Design review of a nanobody against a DsrE family protein

The target was a DsrE family protein from the archaeal order Thermoplasmatales.

Target sequence: MADKALVIISSGEEAREKALTGIMYAVNAVKYKWLDDVRIIFFGPSEKLILSDDDEIRGNIEVIQKAGIIPTACAAIARDEGIEPKLIEMGIKVEYVGSIISSLIKEGYAVLTF

The site combined helical residues (Glu62, Gln65, Lys66, Ile88, Glu89, Met90), loop residues (including Gly68, Ile70, Gly91 and Ile92) and a strand carrying Lys93 and Val94. All structures and binding outcomes described here came from computational prediction, and none was measured.

Starting nanobody: QVQLVESGGALVQPGGSLRLSCAASGFILNIGLLRWYRQAPGKEREWVAGMYLKSGRTSYEDSVKGRFTISRDDARNTVYLQMNSLKPEDTAVYYCNVVNRDQYWGQGTQVTVSS

Folding the sequences together gives this model.
Amino acid sequence: MADKALVIISSGEEAREKALTGIMYAVNAVKYKWLDDVRIIFFGPSEKLILSDDDEIRGNIEVIQKAGIIPTACAAIARDEGIEPKLIEMGIKVEYVGSIISSLIKEGYAVLTF
Amino acid sequence: QVQLVESGGALVQPGGSLRLSCAASGFILNIGLLRWYRQAPGKEREWVAGMYLKSGRTSYEDSVKGRFTISRDDARNTVYLQMNSLKPEDTAVYYCNVVNRDQYWGQGTQVTVSS
């Protein structure tokens, strides 16, 4: 049975509410311990969205980090957009995510995309 | 040669104070997220406090707010956890963790609060 989730957030500013919904689900799942493990990956336009000066986004990422989870962003997109240093400043790991996603699928994580 | 080393753990009486140190060697504590965790015997490791190294912004777990304070000494490349009004439930091994381009953990330092 899947008791672990990978939340992939791809939506950016043009679908802001969808991205916020995914972040909020991850936060609540961590905060209320709905699942045994929750992982979050920012993969797409969301990588710029989370750098916006938005208190809700910053606060939600902090809840995830307090729980010991390290949010990850895709290195290819982060480097193409020139935002890798800013993501690192926020405590977000920047890595090539294809193999990470595949490994989590093999480990039985349920994948949710936003 | 890249490492985090915690120190300052000791046996103290309830109500006492300790200052833990987290010293980095092989890299500079100037970017990323530094966190303090603790683990009591038979319990899961829990987050205690954190500092975003670039901005200096800090945050604390509810049970330690007002008693624990993170500070830093850039000249010594060291971050401190000042622990005041210590209680028996603060007894644990305390770990320093840093996430920048990589993730680093210290070996831990034992804090014991007992009469």

Residues are numbered sequentially along each chain, without an antibody scheme. At the outset, the binder's CDR1 lay against target Gln65, Ile88 and Glu89, its CDR2 spanned the helical residues, and its CDR3 reached Ile70 and Ile88. Framework residues Tyr37 and Trp47 rested on target Gly68 and Lys66, respectively. Each step mutated the best binder so far, called the reference.

Step 1 was Arg101Gly in CDR3. The arginine had formed a salt bridge with target Glu84 and leaned on Ile88, while sitting near the like charge of Arg79. With this mutation included, the binder was predicted to underperform the reference, and it was set aside. No reliable pose emerged. Losing the side chain's contacts may have cost more than relieving the repulsion returned, at least in this background.

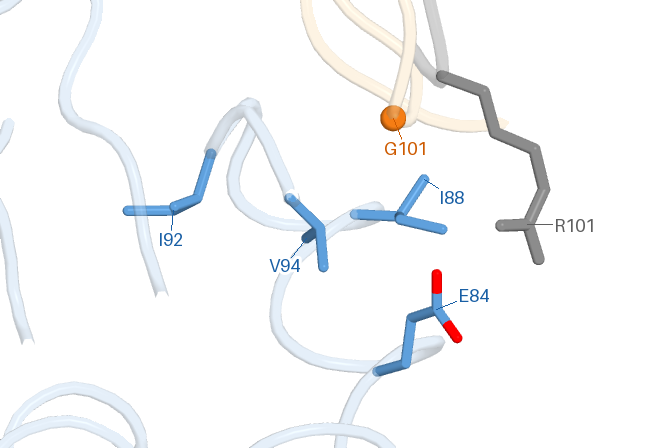
Arg101Gly, with the old side chain in gray, the new residue in orange, and target Glu84, Ile88, Ile92 and Val94 in blue. In every panel, a dashed line is a polar contact in that particular model; only those that persist from model to model count as bonds in the text.

Step 2 was Leu33Arg + Arg57His. Leu33 in CDR1 had rested on target Gln65, while Arg57 in CDR2 had paired with target Glu62 and lain against the similarly charged Arg58. For this pair, modelled binding ended up worse, and the reference stood. The variant could not be placed with confidence, and neither mutation could be blamed separately.

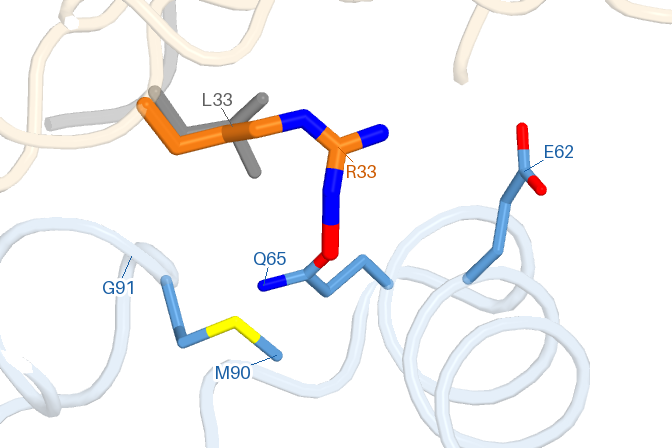
Leu33Arg is shown with target Glu62, Gln65, Met90 and Gly91.

Step 3 was Ser59Leu in CDR2, where the serine had only grazed target Lys66. Predicted binding improved over the reference, and the mutation was kept. Leu59 lay against target Glu62 and Lys66, probably because its longer, nonpolar side chain could cover the hydrocarbon stems of those charged residues. Elsewhere, binder Arg35 exchanged a hydrogen bond to the backbone of target Gln65 for contact with Ile70, and binder Tyr52 settled against that glutamine.

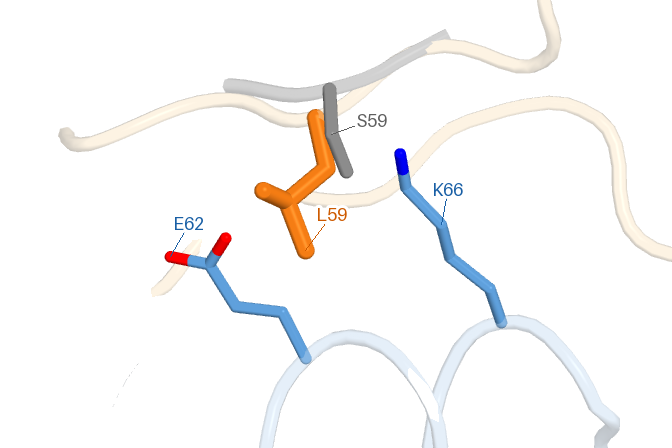
Ser59Leu is shown beside target Glu62 and Lys66.

Step 4 was Arg35Leu + Tyr52Glu. Arg35 in CDR1 had touched target Ile70, and Tyr52 in CDR2 had contacted target Gln65 and Met90, hydrogen bonding to the former. Carrying both mutations, the binder was expected to fall far short of the reference, so neither was retained. There was no dependable pose to inspect. Replacing an aromatic ring with a carboxylate beside a methionine was a plausible cause, though this step did not isolate it.

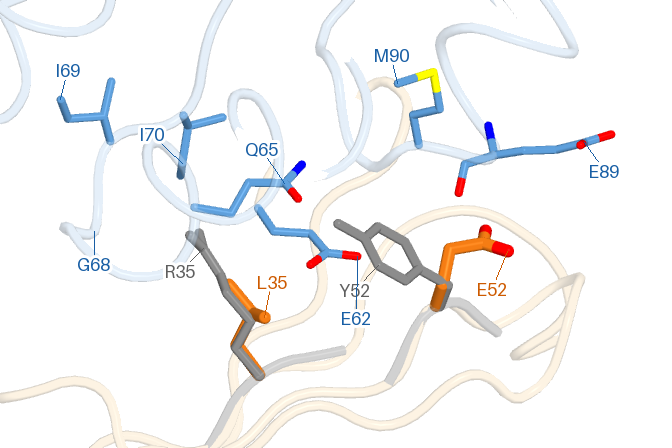
Tyr52Glu + Arg35Leu is overlaid on the earlier design's pose, near target Glu62, Gln65, Ile70, Glu89 and Met90.

Step 5 was Gln103Glu in CDR3, whose glutamine had lain against target Ile70. Here the binder ended up with better predicted binding and became the reference. Glu103 formed a salt bridge with target Lys93. Since glutamate and glutamine are nearly the same size, the added charge was the likely benefit. Binder Arg35 also gained hydrogen bonds to target Gln65 and the backbone of Gly91, while binder Tyr52 lost its hold on Gln65.

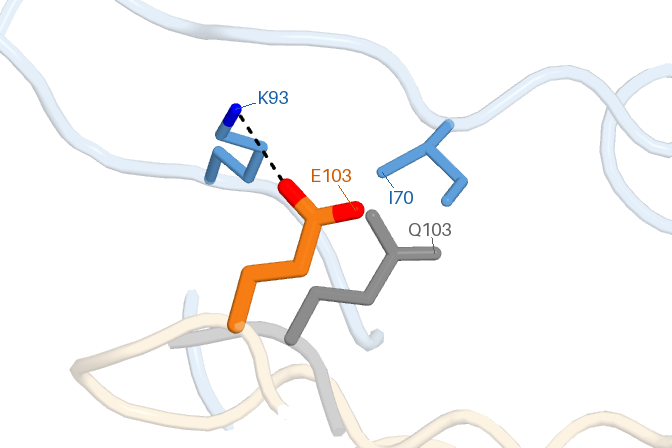
Gln103Glu is shown with target Ile70 and Lys93.

Step 6 was Ile31Gln + Arg101Gly. Ile31 in CDR1 had touched target Ile88 and Glu89, and Arg101 had still bridged to target Glu84 and contacted Ile88. Computed binding improved on the reference, and both mutations were carried forward. Gln31 kept the Ile88 contact, and Gly101 made a main-chain hydrogen bond with the backbone of target Val94. Binder Val99 gained contact with target Ile92, as did binder Glu103 with target Lys93.

Glycine may have let CDR3 lie closer along the target strand. Because Arg101Gly alone had fared worse in step 1, its effect appeared to depend on its company, whether Gln31, Leu59, Glu103 or some combination.

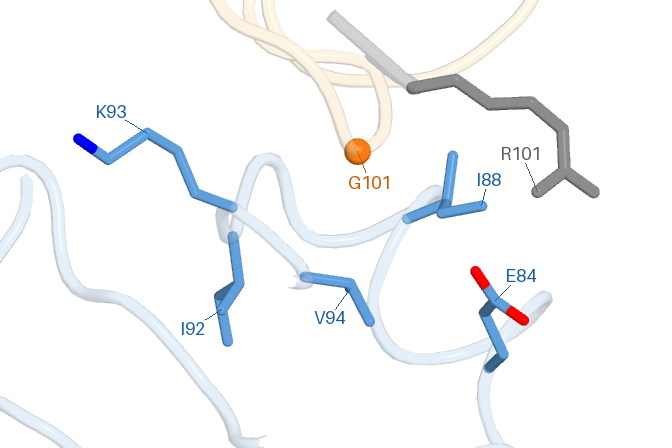
Arg101Gly is shown with target Glu84, Ile88, Ile92, Lys93 and Val94.

Step 7 was Tyr52Glu + Gly101Phe. The tyrosine had rested on target Met90, and the glycine had held the backbone bond to target Val94. With these included, the binder was predicted to trail the reference by a wide margin, and they were dropped. The variant had no trustworthy pose. A phenyl ring might have crowded the strand, but its effect could not be separated from that of the glutamate.

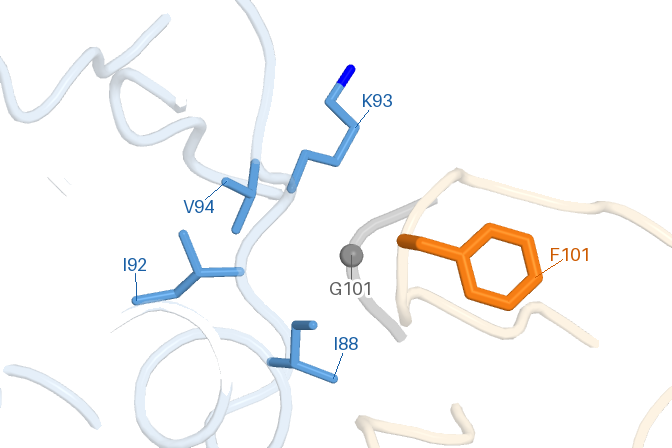
Gly101Phe is overlaid on the earlier design's pose, beside target Ile88, Ile92, Lys93 and Val94.

Step 8 was Arg57Glu, reversing the charge of a residue that had paired with target Glu62. Modelled binding ended up far worse, and the reference was unchanged. The nanobody took a different pose, with Glu57 against target Ile70. Repulsion from Glu62 probably made the earlier arrangement unfavorable.

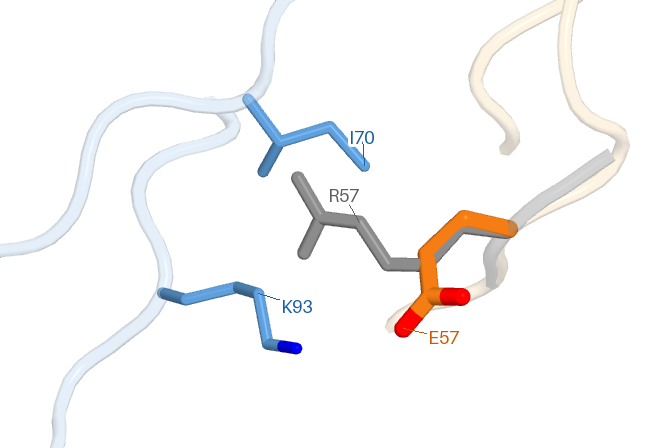
Arg57Glu is shown with target Ile70 and Lys93, with the old binder laid onto the variant's pose.

Step 9 was Tyr52Glu alone, replacing the ring that had lain on target Met90. Predicted binding deteriorated sharply against the reference, and the tyrosine stayed. Although no clear pose was obtained, this mutation by itself could have accounted for the losses in steps 4 and 7. It likely both removed nonpolar contact and brought a negative charge near target Glu62 and Glu89.

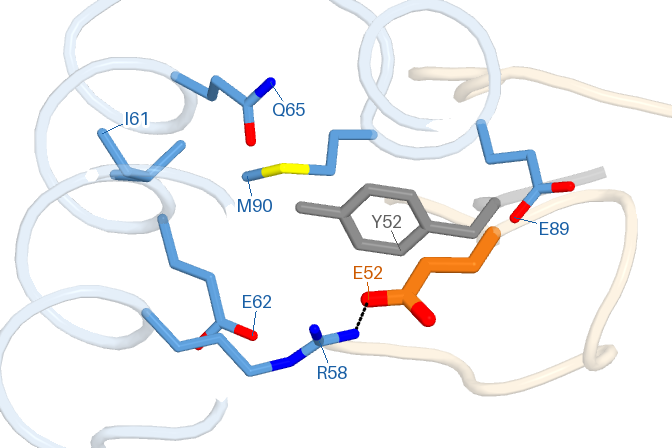
Tyr52Glu is shown among target Arg58, Ile61, Glu62, Gln65, Glu89 and Met90.

Step 10 was Gln31Thr + Arg57Ser. The glutamine had contacted target Ile88, and the arginine had kept its salt bridge to target Glu62. With both in place, the binder was expected to outbind the reference, and it took over that role. Thr31 only brushed target Ile88 and Glu89, and Ser57 had no consistent partner, so the direct contacts did not explain the gain. Binder Lys65 was no longer close to target Lys66, which may have eased some repulsion. The salt bridge evidently could be spared here, suggesting that step 8 had suffered mainly from the added acid.

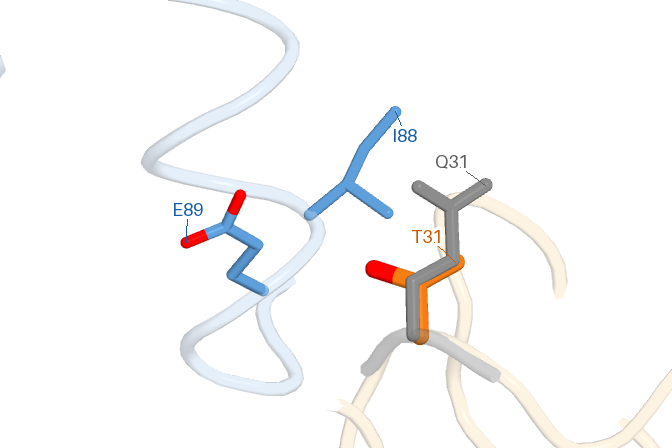
Gln31Thr is shown beside target Ile88 and Glu89.

Step 11 was Gly32Met in CDR1, where the glycine had made glancing contact with target Ile88, Glu89 and Gly91. The binder ended up far weaker in the prediction, and the mutation was discarded. No convincing pose was found. There may have been no room for a side chain, or the loop may have needed a backbone shape that glycine adopts most easily.

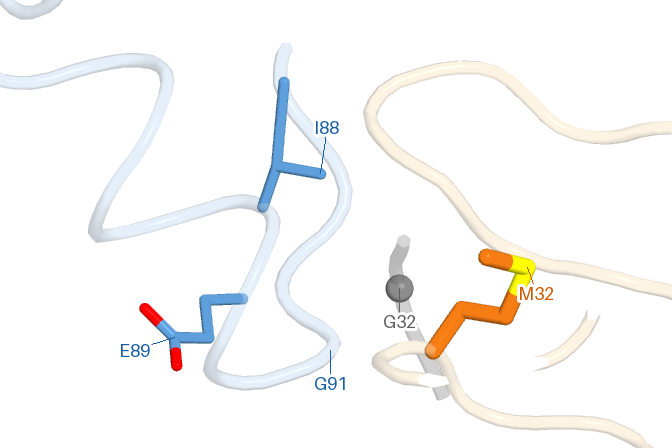
Gly32Met is shown with target Ile88, Glu89 and Gly91.

Step 12 was Leu33Pro, at the neighboring residue, which had leaned on target Gln65. Computed binding fell far below that of the reference, and leucine was retained. The variant's placement was uncertain. Proline lacks an amide hydrogen and restricts the backbone, so it could have distorted the end of CDR1 as well as shortening the side chain.

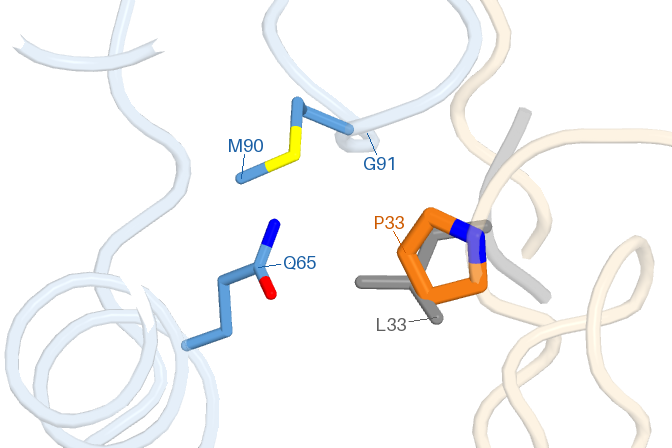
Leu33Pro is shown with target Gln65, Met90 and Gly91.

Step 13 was Arg35Ser. The arginine had hydrogen bonded to target Gln65 and to the backbone of Gly91. With serine there, the binder was predicted to outbind the reference, and the mutation was adopted. Ser35 made no lasting contact of its own, but binder Tyr52 regained its hydrogen bond to target Gln65 and lay against both Gln65 and Glu62. Binder Tyr37 lost a hydrogen bond to the backbone of target Gly68, and binder Trp47 lost contact with the same glycine. Together with step 5, this suggested that the arginine had competed with Tyr52 for Gln65, and that a small residue left the tyrosine free to engage it.

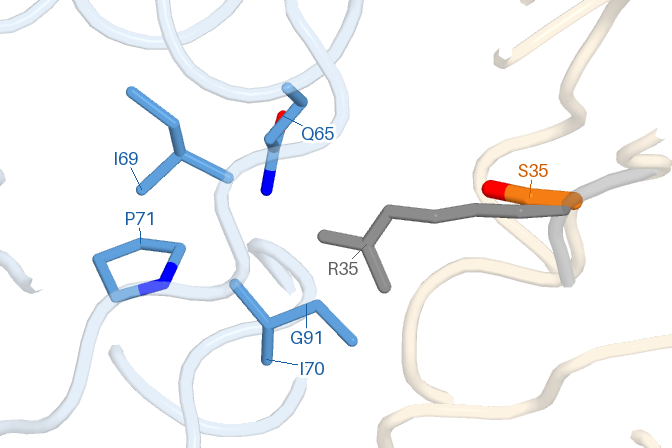
Arg35Ser is shown with target Gln65, Ile69, Ile70, Pro71 and Gly91.

Step 14 was Thr31Lys + Tyr52Val. The threonine had skimmed target Ile88 and Glu89, while the tyrosine had covered target Glu62, Gln65 and Met90 and hydrogen bonded to Gln65. For this pair, modelled binding came out worse, and the reference remained. Lys31 lay on target Ile88, but Val52 scarcely reached the target, at Glu89. Binder Gly101 also lost a backbone hydrogen bond to target Ile92. New contacts from binder Trp47 and Leu59, to target Gly68 and Lys66 respectively, apparently did not compensate. Loss of the ring was the likelier cause, although the lysine could have contributed.

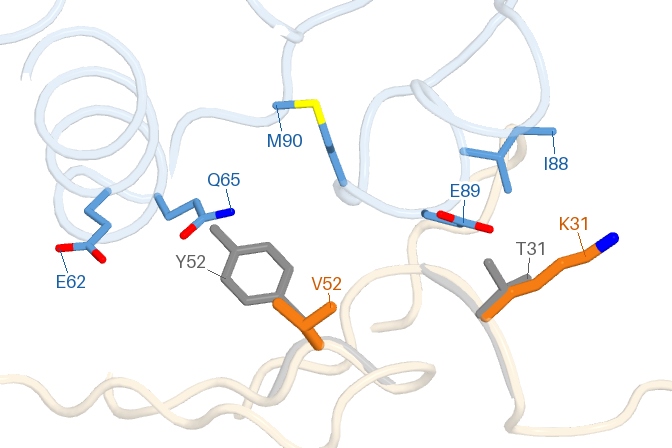
Tyr52Val + Thr31Lys is shown with target Glu62, Gln65, Ile88, Glu89 and Met90.

Step 15 was Gly32Val + Tyr52Val. The glycine had lightly touched target Ile88, Glu89 and Gly91, and the tyrosine had engaged target Glu62, Gln65 and Met90. Predicted binding deteriorated greatly, and both mutations were rejected. No pose was reliable enough to interpret. The drop was larger than in step 14, which was consistent with position 32 tolerating bulk poorly, though Gly32Val was not tested alone.

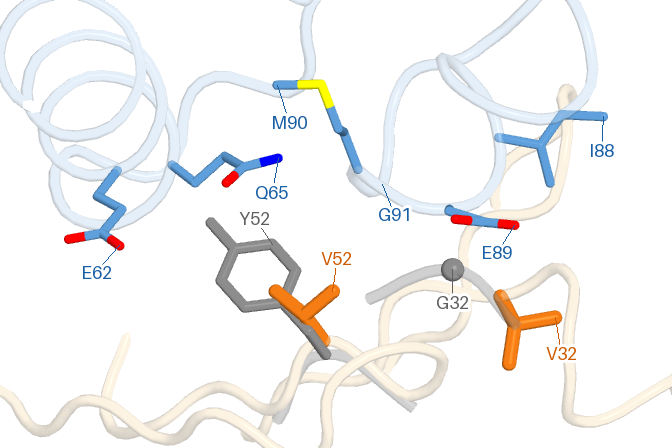
Tyr52Val + Gly32Val is overlaid on the earlier design's pose, near target Glu62, Gln65, Ile88, Glu89, Met90 and Gly91.

Step 16 was Tyr52Asn + Val99Leu. The tyrosine had the same partners as before, and Val99 in CDR3 had nestled among target Ile70, Gly91, Ile92 and Lys93. With this pair included, the binder was expected to underperform the reference badly, and it was not kept. The pose was unresolved. Asparagine may have lacked the ring's reach, and leucine may have overfilled the valine's space, but the two effects could not be told apart.

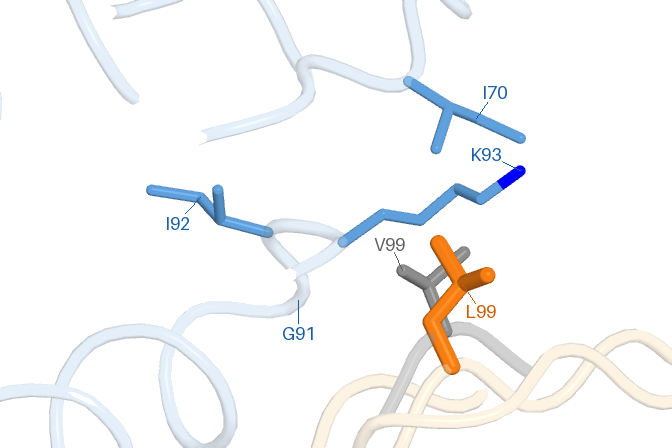
Val99Leu is shown among target Ile70, Gly91, Ile92 and Lys93.

The best design overall was the reference from step 13, which differed from the start by Ile31Thr + Arg35Ser + Arg57Ser + Ser59Leu + Arg101Gly + Gln103Glu. It was predicted to bind far better than the starting nanobody, and its interface was modelled with confidence.

Final sequence: QVQLVESGGALVQPGGSLRLSCAASGFILNTGLLSWYRQAPGKEREWVAGMYLKSGSTLYEDSVKGRFTISRDDARNTVYLQMNSLKPEDTAVYYCNVVNGDEYWGQGTQVTVSS

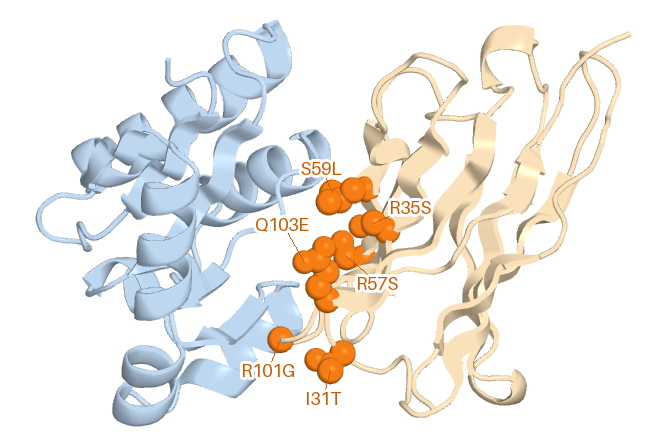
The whole final complex is shown with the target in pale blue, the binder in pale orange, and side chains that differ from the start as orange spheres.

The predictions favored a binder that held both parts of this site. On the helical side, they favored tyrosine at position 52, covering target Glu62, Gln65 and Met90 and hydrogen bonding to Gln65, supported by leucines at 33 and 59 against target Gln65 and Glu62. Along the strand, they favored an acid at 103 facing target Lys93 and, in the later backgrounds, glycine at 101, bonded to the backbone of target Ile92 and Val94. A compact valine at 99 sat against target Ile70 and Ile92. Binder Lys54 formed a salt bridge with target Glu89, framework Tyr37 touched target Gly68, and framework Trp47 and the Tyr60 backbone met target Lys66, but none of these four was varied.

The predictions also favored serine at 35 and accommodated small polar residues at 31 and 57, even at the cost of direct contacts. They disfavored acids at 52 and 57, proline at 33, and every variant that replaced Tyr52 or gave position 32 a side chain.